Fitting a nanobody to the regulatory domain of LeuA

A surface that mixes oily side chains with charged and polar groups poses a chemical problem: a binder has to cover the first while finding partners for any of the others that it cuts off from water. Our site is such a patch of strands, loops and helices, on the allosteric (dimerisation) domain of a Nitrospiraceae 2-isopropylmalate synthase, LeuA.

The target sequence: MADRITLKSFHAASGTDQVPTATVELEIDGRTIVQTGTGDGPVDAVYRTIAAITQTKSTLLMYVVKAITGGTDAQGEVSVKVQEDGRTVSGHGADTDIIMASARAYLNALNKLLYLAGKQAQGEQKVNLI

The starting nanobody: QVQLQESGGGSVQAGGSLRLSCVASGSSVSDIVMDWYRQAPGKQRELVAGININGNTWYGDFVKGRFTISRDNAKNTVYLQMDSLKPEDTAVYYCAALARLRGGTLETYWGHGTQVTVSS

A model of the two together, with the target as the first chain:
Amino acid sequence: MADRITLKSFHAASGTDQVPTATVELEIDGRTIVQTGTGDGPVDAVYRTIAAITQTKSTLLMYVVKAITGGTDAQGEVSVKVQEDGRTVSGHGADTDIIMASARAYLNALNKLLYLAGKQAQGEQKVNLI
Amino acid sequence: QVQLQESGGGSVQAGGSLRLSCVASGSSVSDIVMDWYRQAPGKQRELVAGININGNTWYGDFVKGRFTISRDNAKNTVYLQMDSLKPEDTAVYYCAALARLRGGTLETYWGHGTQVTVSS
Repeated sequence: MADRITLKSFHAASGTDQVPTATVELEIDGRTIVQTGTGDGPVDAVYRTIAAITQTKSTLLMYVVKAITGGTDAQGEVSVKVQEDGRTVSGHGADTDIIMASARAYLNALNKLLYLAGKQAQGEQKVNLI
Repeated sequence: QVQLQESGGGSVQAGGSLRLSCVASGSSVSDIVMDWYRQAPGKQRELVAGININGNTWYGDFVKGRFTISRDNAKNTVYLQMDSLKPEDTAVYYCAALARLRGGTLETYWGHGTQVTVSS
């Protein structure tokens, strides 16, 4: 299945005297949407900004980071679990930049939720034709 | 289903101003992402401005402070105020929306466009 939401770019910033911020650029169905948001850390700022752009009502249930390779070029893997309307899905992302891996994991999960929502709407339409 | 209707286009001399309107039906403009795109003949459609549910705005690089997007929830309308217009701004301007529907689907909607022509 093709992802409807792709990450084009982001910039996240934080400091001891600043609220963490993120500027996120997404492409959704061929349209570019850019937004800046804040959060309690760089990953949280990215997640809240993605949530605002995508208008998701899902709840983040789990966020886990693991190393998947060793050495000086180690990658981290992020796994998330999100829930919306009784649907629970996992998302996964990997990158040497843990903020990037986090964004990939969250978008992976959100794209699965959109796919499942679309399939369920199709089934409900057919049932409701009685 | 969201429907979008643009208005306010027309002809104006360089340096002048126009205000485009996009009236939405089928959803409140406060519940959806709204934006403006433009397309000149022979060119690709390009982002002009957008406004998110929480009121955050973004602009295409060529805007450089000359255009302002805003919305009026009572009239269910999004505006594009265009100041210091240049002949290069001549294009068809399209209103667009991204809406989350019940059941969790995301849908994209486009208006039919309004022509803006800027004379030297």

Numbering runs sequentially along each chain, without an antibody scheme. Every structure and effect on binding here comes from computation, not experiment. Each round mutates the reference, meaning the best nanobody so far, and is judged against it.

1. Binder N56, in CDR2, hydrogen-bonds to target Q35, while L106, in CDR3, touches target L114 and bonds through its backbone to target R4. What do N56->T and L106->R do to the interaction? They are predicted to loosen it. No reliable pose emerges. Arginine may suit the oily contact poorly, but either mutation could be responsible.

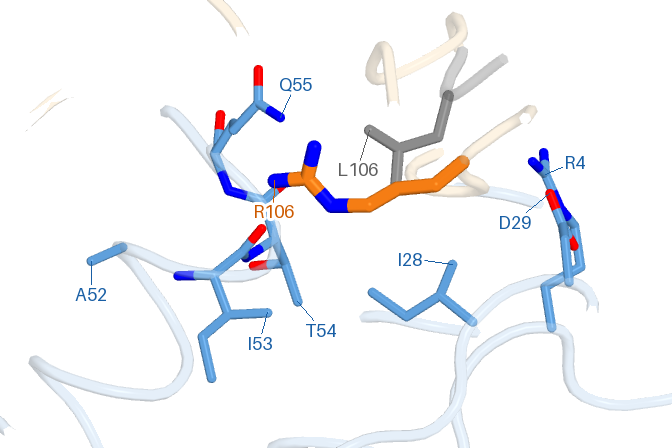
L106->R overlaid on the reference pose near target R4, I28 and T54, with the old side chain gray, the new one orange and target residues blue. Only one of the repeated predictions is pictured each time, with dashes for its possible hydrogen bonds; a bond that most other predictions lack is treated as absent in the text.

2. Binder W58, in CDR2, lies against target strand residues I33 and V34. Is W58->M likely to harm binding? Yes, it is predicted to. The variant's placement is uncertain, but a thin, flexible methionine probably cannot cover the strand as a broad ring does.

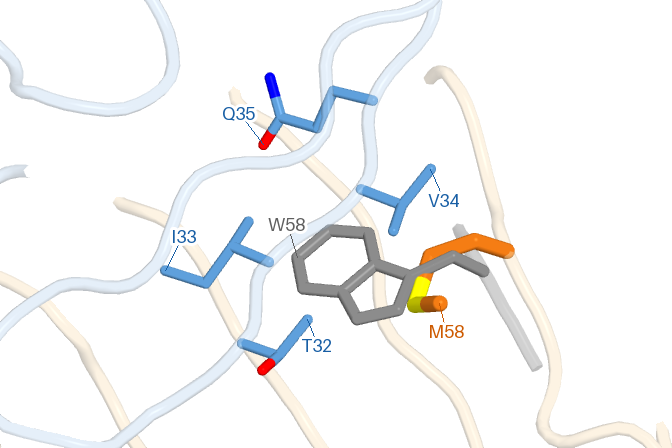
W58->M beside target T32, I33, V34 and Q35.

3. Binder D35, in CDR1, forms a salt bridge with target R31. If built, would D35->R beat the reference? Probably not; predicted binding falls far short. The complex cannot be modelled with confidence, plausibly because two positive charges would now face each other.

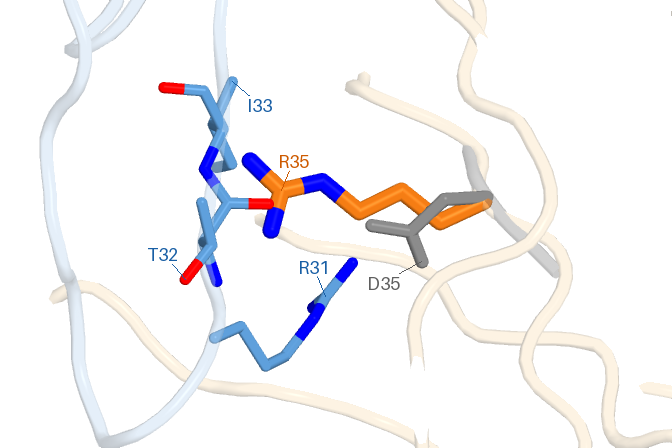
D35->R on the reference pose, near target R31, T32 and I33.

4. Suppose D35->T puts a neutral residue in place of that same partner of target R31. What happens to binding? It is expected to weaken sharply, with no dependable pose. Threonine brings no repulsion, so losing the salt bridge appears costly in itself.

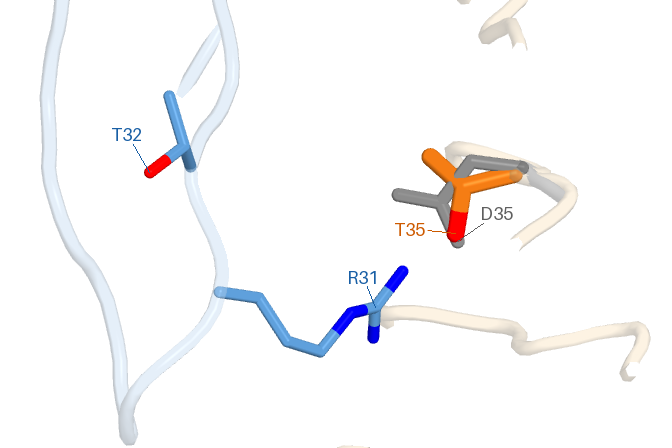
D35->T on the reference pose, near target R31 and T32.

5. In CDR3, binder L98 rests on target I28 and makes a backbone hydrogen bond to target Q55, while G103 grazes target R87 and A117. Would L98->K with G103->D improve our hit? No, the pair is a large predicted setback, and its geometry is unresolved. A charge against oily I28 may be to blame, though neither mutation is tested alone.

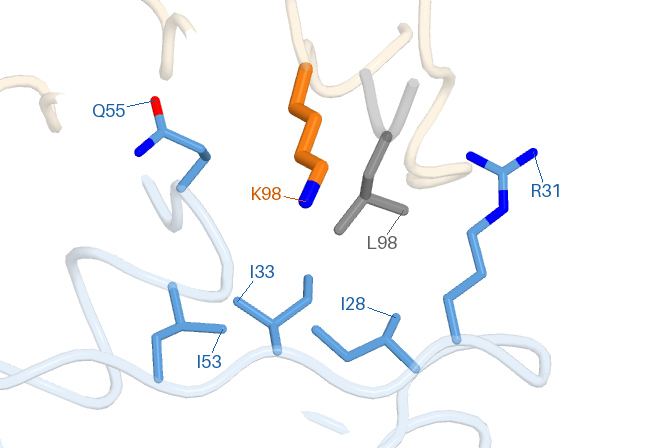
L98->K among target I28, R31, I33, I53 and Q55.

6. Binder L106 touches target L114 and holds target R4 through its backbone. True or false: L106->M binds less tightly than the reference? False; it is predicted to bind more tightly, and becomes the reference. Methionine keeps those contacts and adds target I5 and I28, suggesting that its unbranched chain reaches further into the hydrophobic patch. Binder A96 also gains packing with target R31, and T108 with target D29.

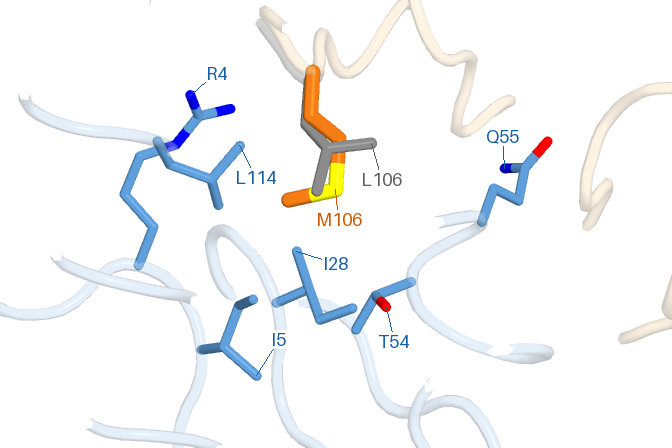
L106->M among target R4, I5, I28 and L114.

7. Binder T108, in CDR3, hydrogen-bonds to target D29 and leans on both it and target R31. What does T108->V do to the interaction? It loosens it in the model. The pose shifts, valine meets target H11, and binder N52 and W58 lose hydrogen bonds to target Q35 and T32, respectively. Valine is about threonine's size, so the missing hydroxyl is the likely cause.

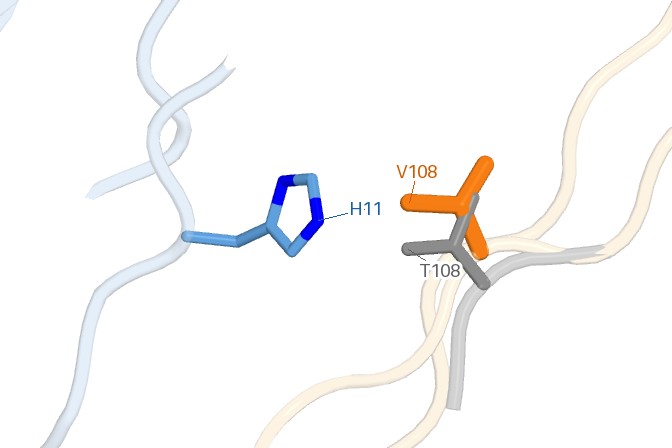
T108->V near target H11, with the reference overlaid on the variant's pose.

8. In CDR3, binder R100 hydrogen-bonds to the backbone of target T54 and Q55 and pairs with target E84. Binder G104 skims target E84, D85, L114 and A117. Are R100->H and G104->H likely to hurt binding? Yes, severely, by prediction. No trustworthy pose results. Lost reach at 100 or added bulk at 104 could each explain it.

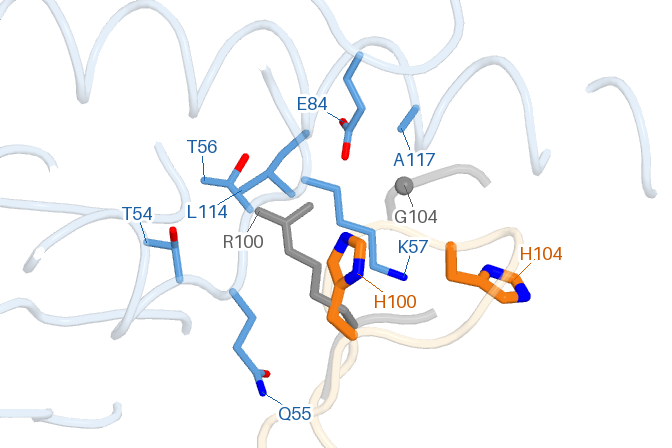
R100->H and G104->H near target T54, Q55, E84, L114 and A117.

9. Binder D35 and A97 both engage target R31, by salt bridge and backbone hydrogen bond respectively. Would a variant with D35->E and A97->S outperform the reference? Probably not; its computed binding is far weaker and its placement unclear. Glutamate keeps the charge, so length may matter too, but the serine could also be at fault.

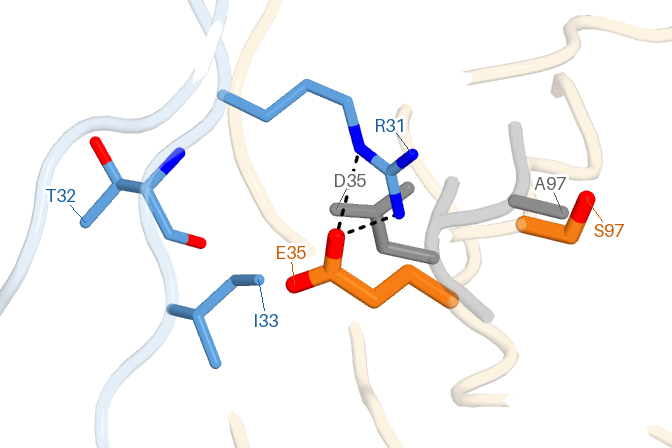
D35->E and A97->S beside target R31, T32 and I33.

10. The backbone of binder G103 now hydrogen-bonds to target R87. If G103->L goes in, what happens to binding? Little change is predicted, and the reference stays. Leucine trades that bond for packing against target A121 and E124, while binder T108 loses its packing with target D29. The gains and losses may simply cancel.

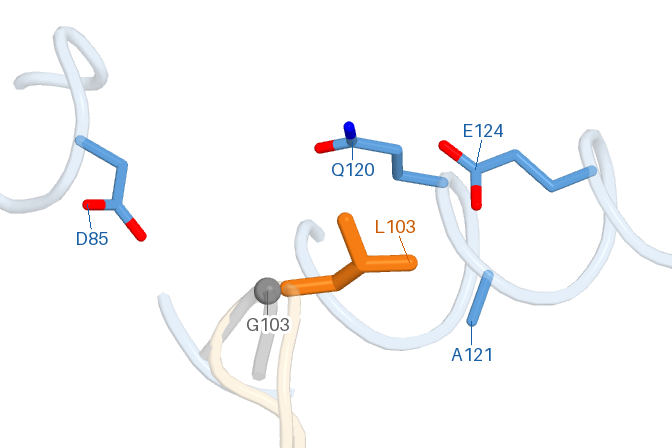
G103->L near target D85, Q120, A121 and E124.

11. Binder D35 pairs with target R31, whereas N56 now only brushes target T36. Would switching to D35->G with N56->S be an improvement? No, the prediction is a major setback, without a settled pose. The single mutations at 35 point to the lost salt bridge, although serine's share is unknown.

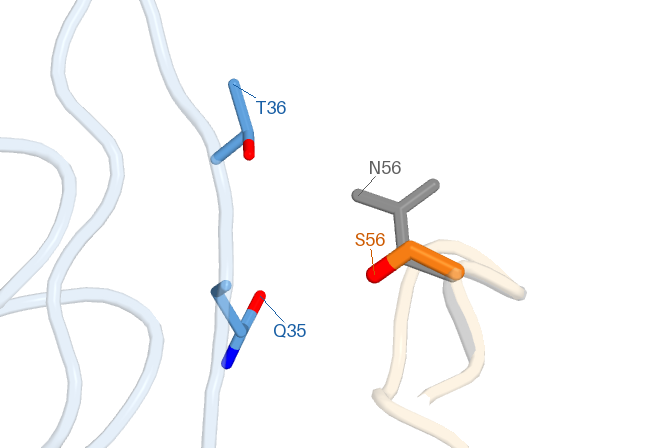
N56->S on the reference pose, near target Q35 and T36.

12. Binder R100 lies along target T54, Q55 and T56 and reaches target E84. True or false: R100->L weakens binding? True, and greatly so in the calculation. The new contacts are uncertain, but leucine's side chain offers neither charge nor hydrogen bonds, which this polar stretch seems to need.

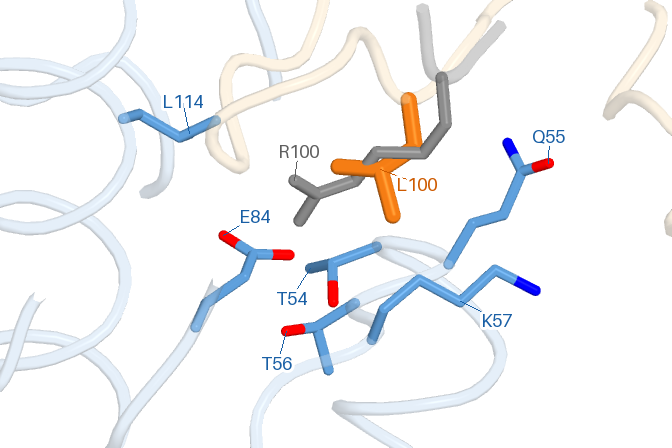
R100->L on the reference pose, near target T54, Q55, T56 and E84.

13. Binder G103 bonds to target R87, and T108 to target D29. What do G103->D and T108->D do to the interaction? The modelled interaction weakens. The nanobody docks differently, with salt bridges from D103 to target K81 and from D108 to target K112. Repulsion between D108 and target D29 may disfavor the old pose, though the mutations cannot be separated.

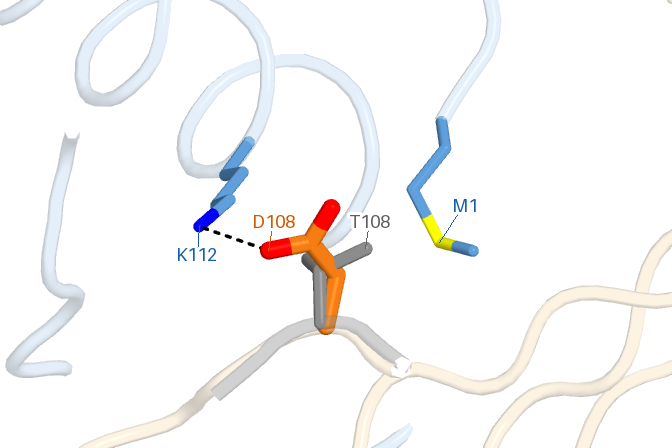
T108->D near target M1 and K112, with the reference overlaid on the variant's pose.

14. Binder G104 makes only glancing contact with target E84, D85, L114 and A117. Is G104->I likely to be harmful? Yes, predicted binding drops steeply, and no clear pose is found. Glycine may fit a gap, or allow a turn, that a branched side chain cannot.

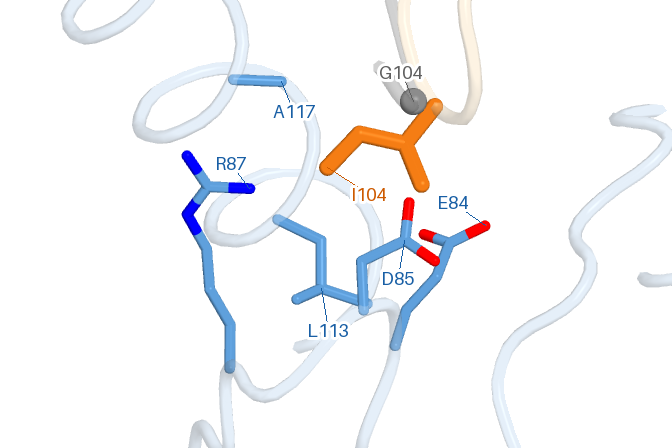
G104->I among target E84, D85, R87, L113 and A117.

15. Binder M106 nestles against target I5, I28 and L114. Would M106->I beat the reference? Probably not; it is expected to fall short. Isoleucine keeps L114 and the backbone bond to target R4 but loses I5 and I28, and binder T108 lets go of target D29. Like leucine, it seems to lack the reach.

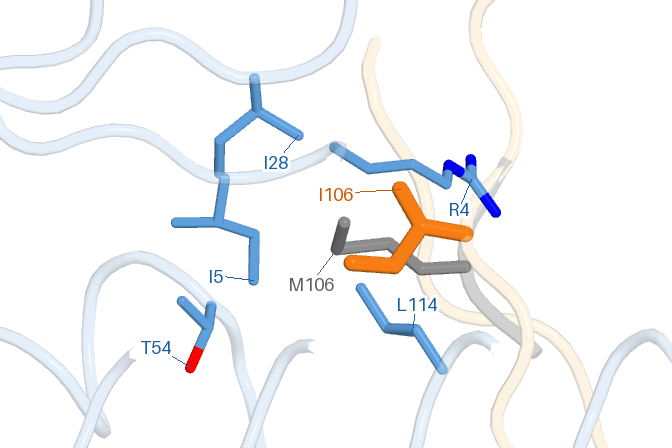
M106->I among target R4, I5, I28 and L114.

16. Suppose G104->Y adds a ring where the binder's glycine passes close to target E84 and A117. How does binding respond? It is predicted to weaken greatly, leaving the pose in doubt. Aromatic and aliphatic replacements fare alike, suggesting a limit set by space or backbone shape.

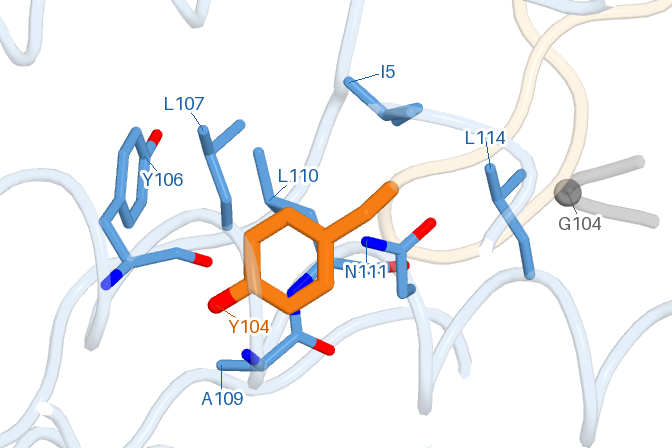
G104->Y on the reference pose, near target I5, L110, N111 and L114.

17. Binder D31, in CDR1, has only a faint contact with target Q55. Would D31->I improve our hit? Yes, the predicted gain is large, and this becomes the reference. Isoleucine makes no lasting target contact. Binder I32 now packs against target Q55, and V33 and D35 against target R31, while binder Y37 and W58 lose hydrogen bonds to the backbone of target T32. The loop may settle differently, but the contacts do not explain so large a gain.

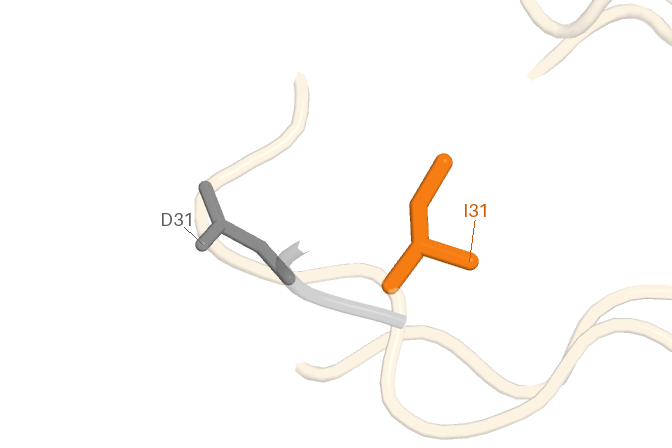
D31->I, with the reference overlaid on the variant's pose and no target residue close enough to draw.

18. Binder N54, in CDR2, hydrogen-bonds to target Q35 and the backbone of target A52, while T105, in CDR3, sits on target A117. True or false: N54->D with T105->V binds less tightly? False; predicted binding is tighter, and both are kept. D54 merely grazes target Q55, V105 stays on A117, and binder Y37 and L47 gain contact with target T32. Valine may suit the nonpolar alanine better, but neither mutation can claim the credit alone.

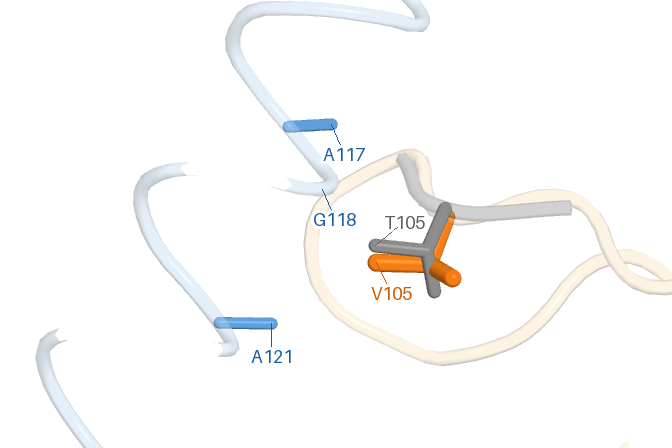
T105->V beside target A117, G118 and A121.

The best design carries D31->I, N54->D, T105->V and L106->M, and is predicted to bind far better than the start, with a confidently modelled interface.

Its sequence: QVQLQESGGGSVQAGGSLRLSCVASGSSVSIIVMDWYRQAPGKQRELVAGINIDGNTWYGDFVKGRFTISRDNAKNTVYLQMDSLKPEDTAVYYCAALARLRGGVMETYWGHGTQVTVSS

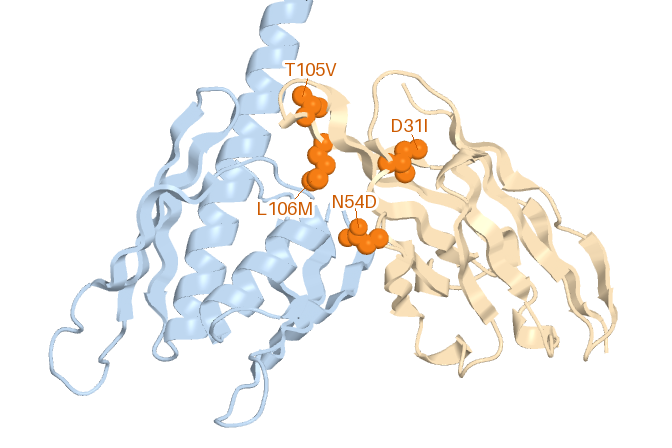
The whole final complex, with the target pale blue, the binder pale orange and the side chains that differ from the start as orange spheres.

The predictions favor a binder built around target R31, with aspartate at binder position 35 for the salt bridge and Y37, A96, A97 and W110 gathered nearby. They favor threonine at 108 to hydrogen-bond to target D29, tryptophan at 58 over target I33 and V34, and arginine at 100 along target T54 and Q55. For the oily patch at target I5, I28 and L114, they prefer a long, flexible methionine at 106, with binder L98 also covering I28. Isoleucine beats aspartate at binder position 31, apparently indirectly, and D54 and V105 are favored as a pair.

The same predictions argue against removing or reversing the charge at binder position 35, putting hydrophobic residues in place of the polar ones at 100 or 108, or using a shorter, branched chain at 106. Position 103 tolerates leucine, but its neighbor at 104 is best left as glycine.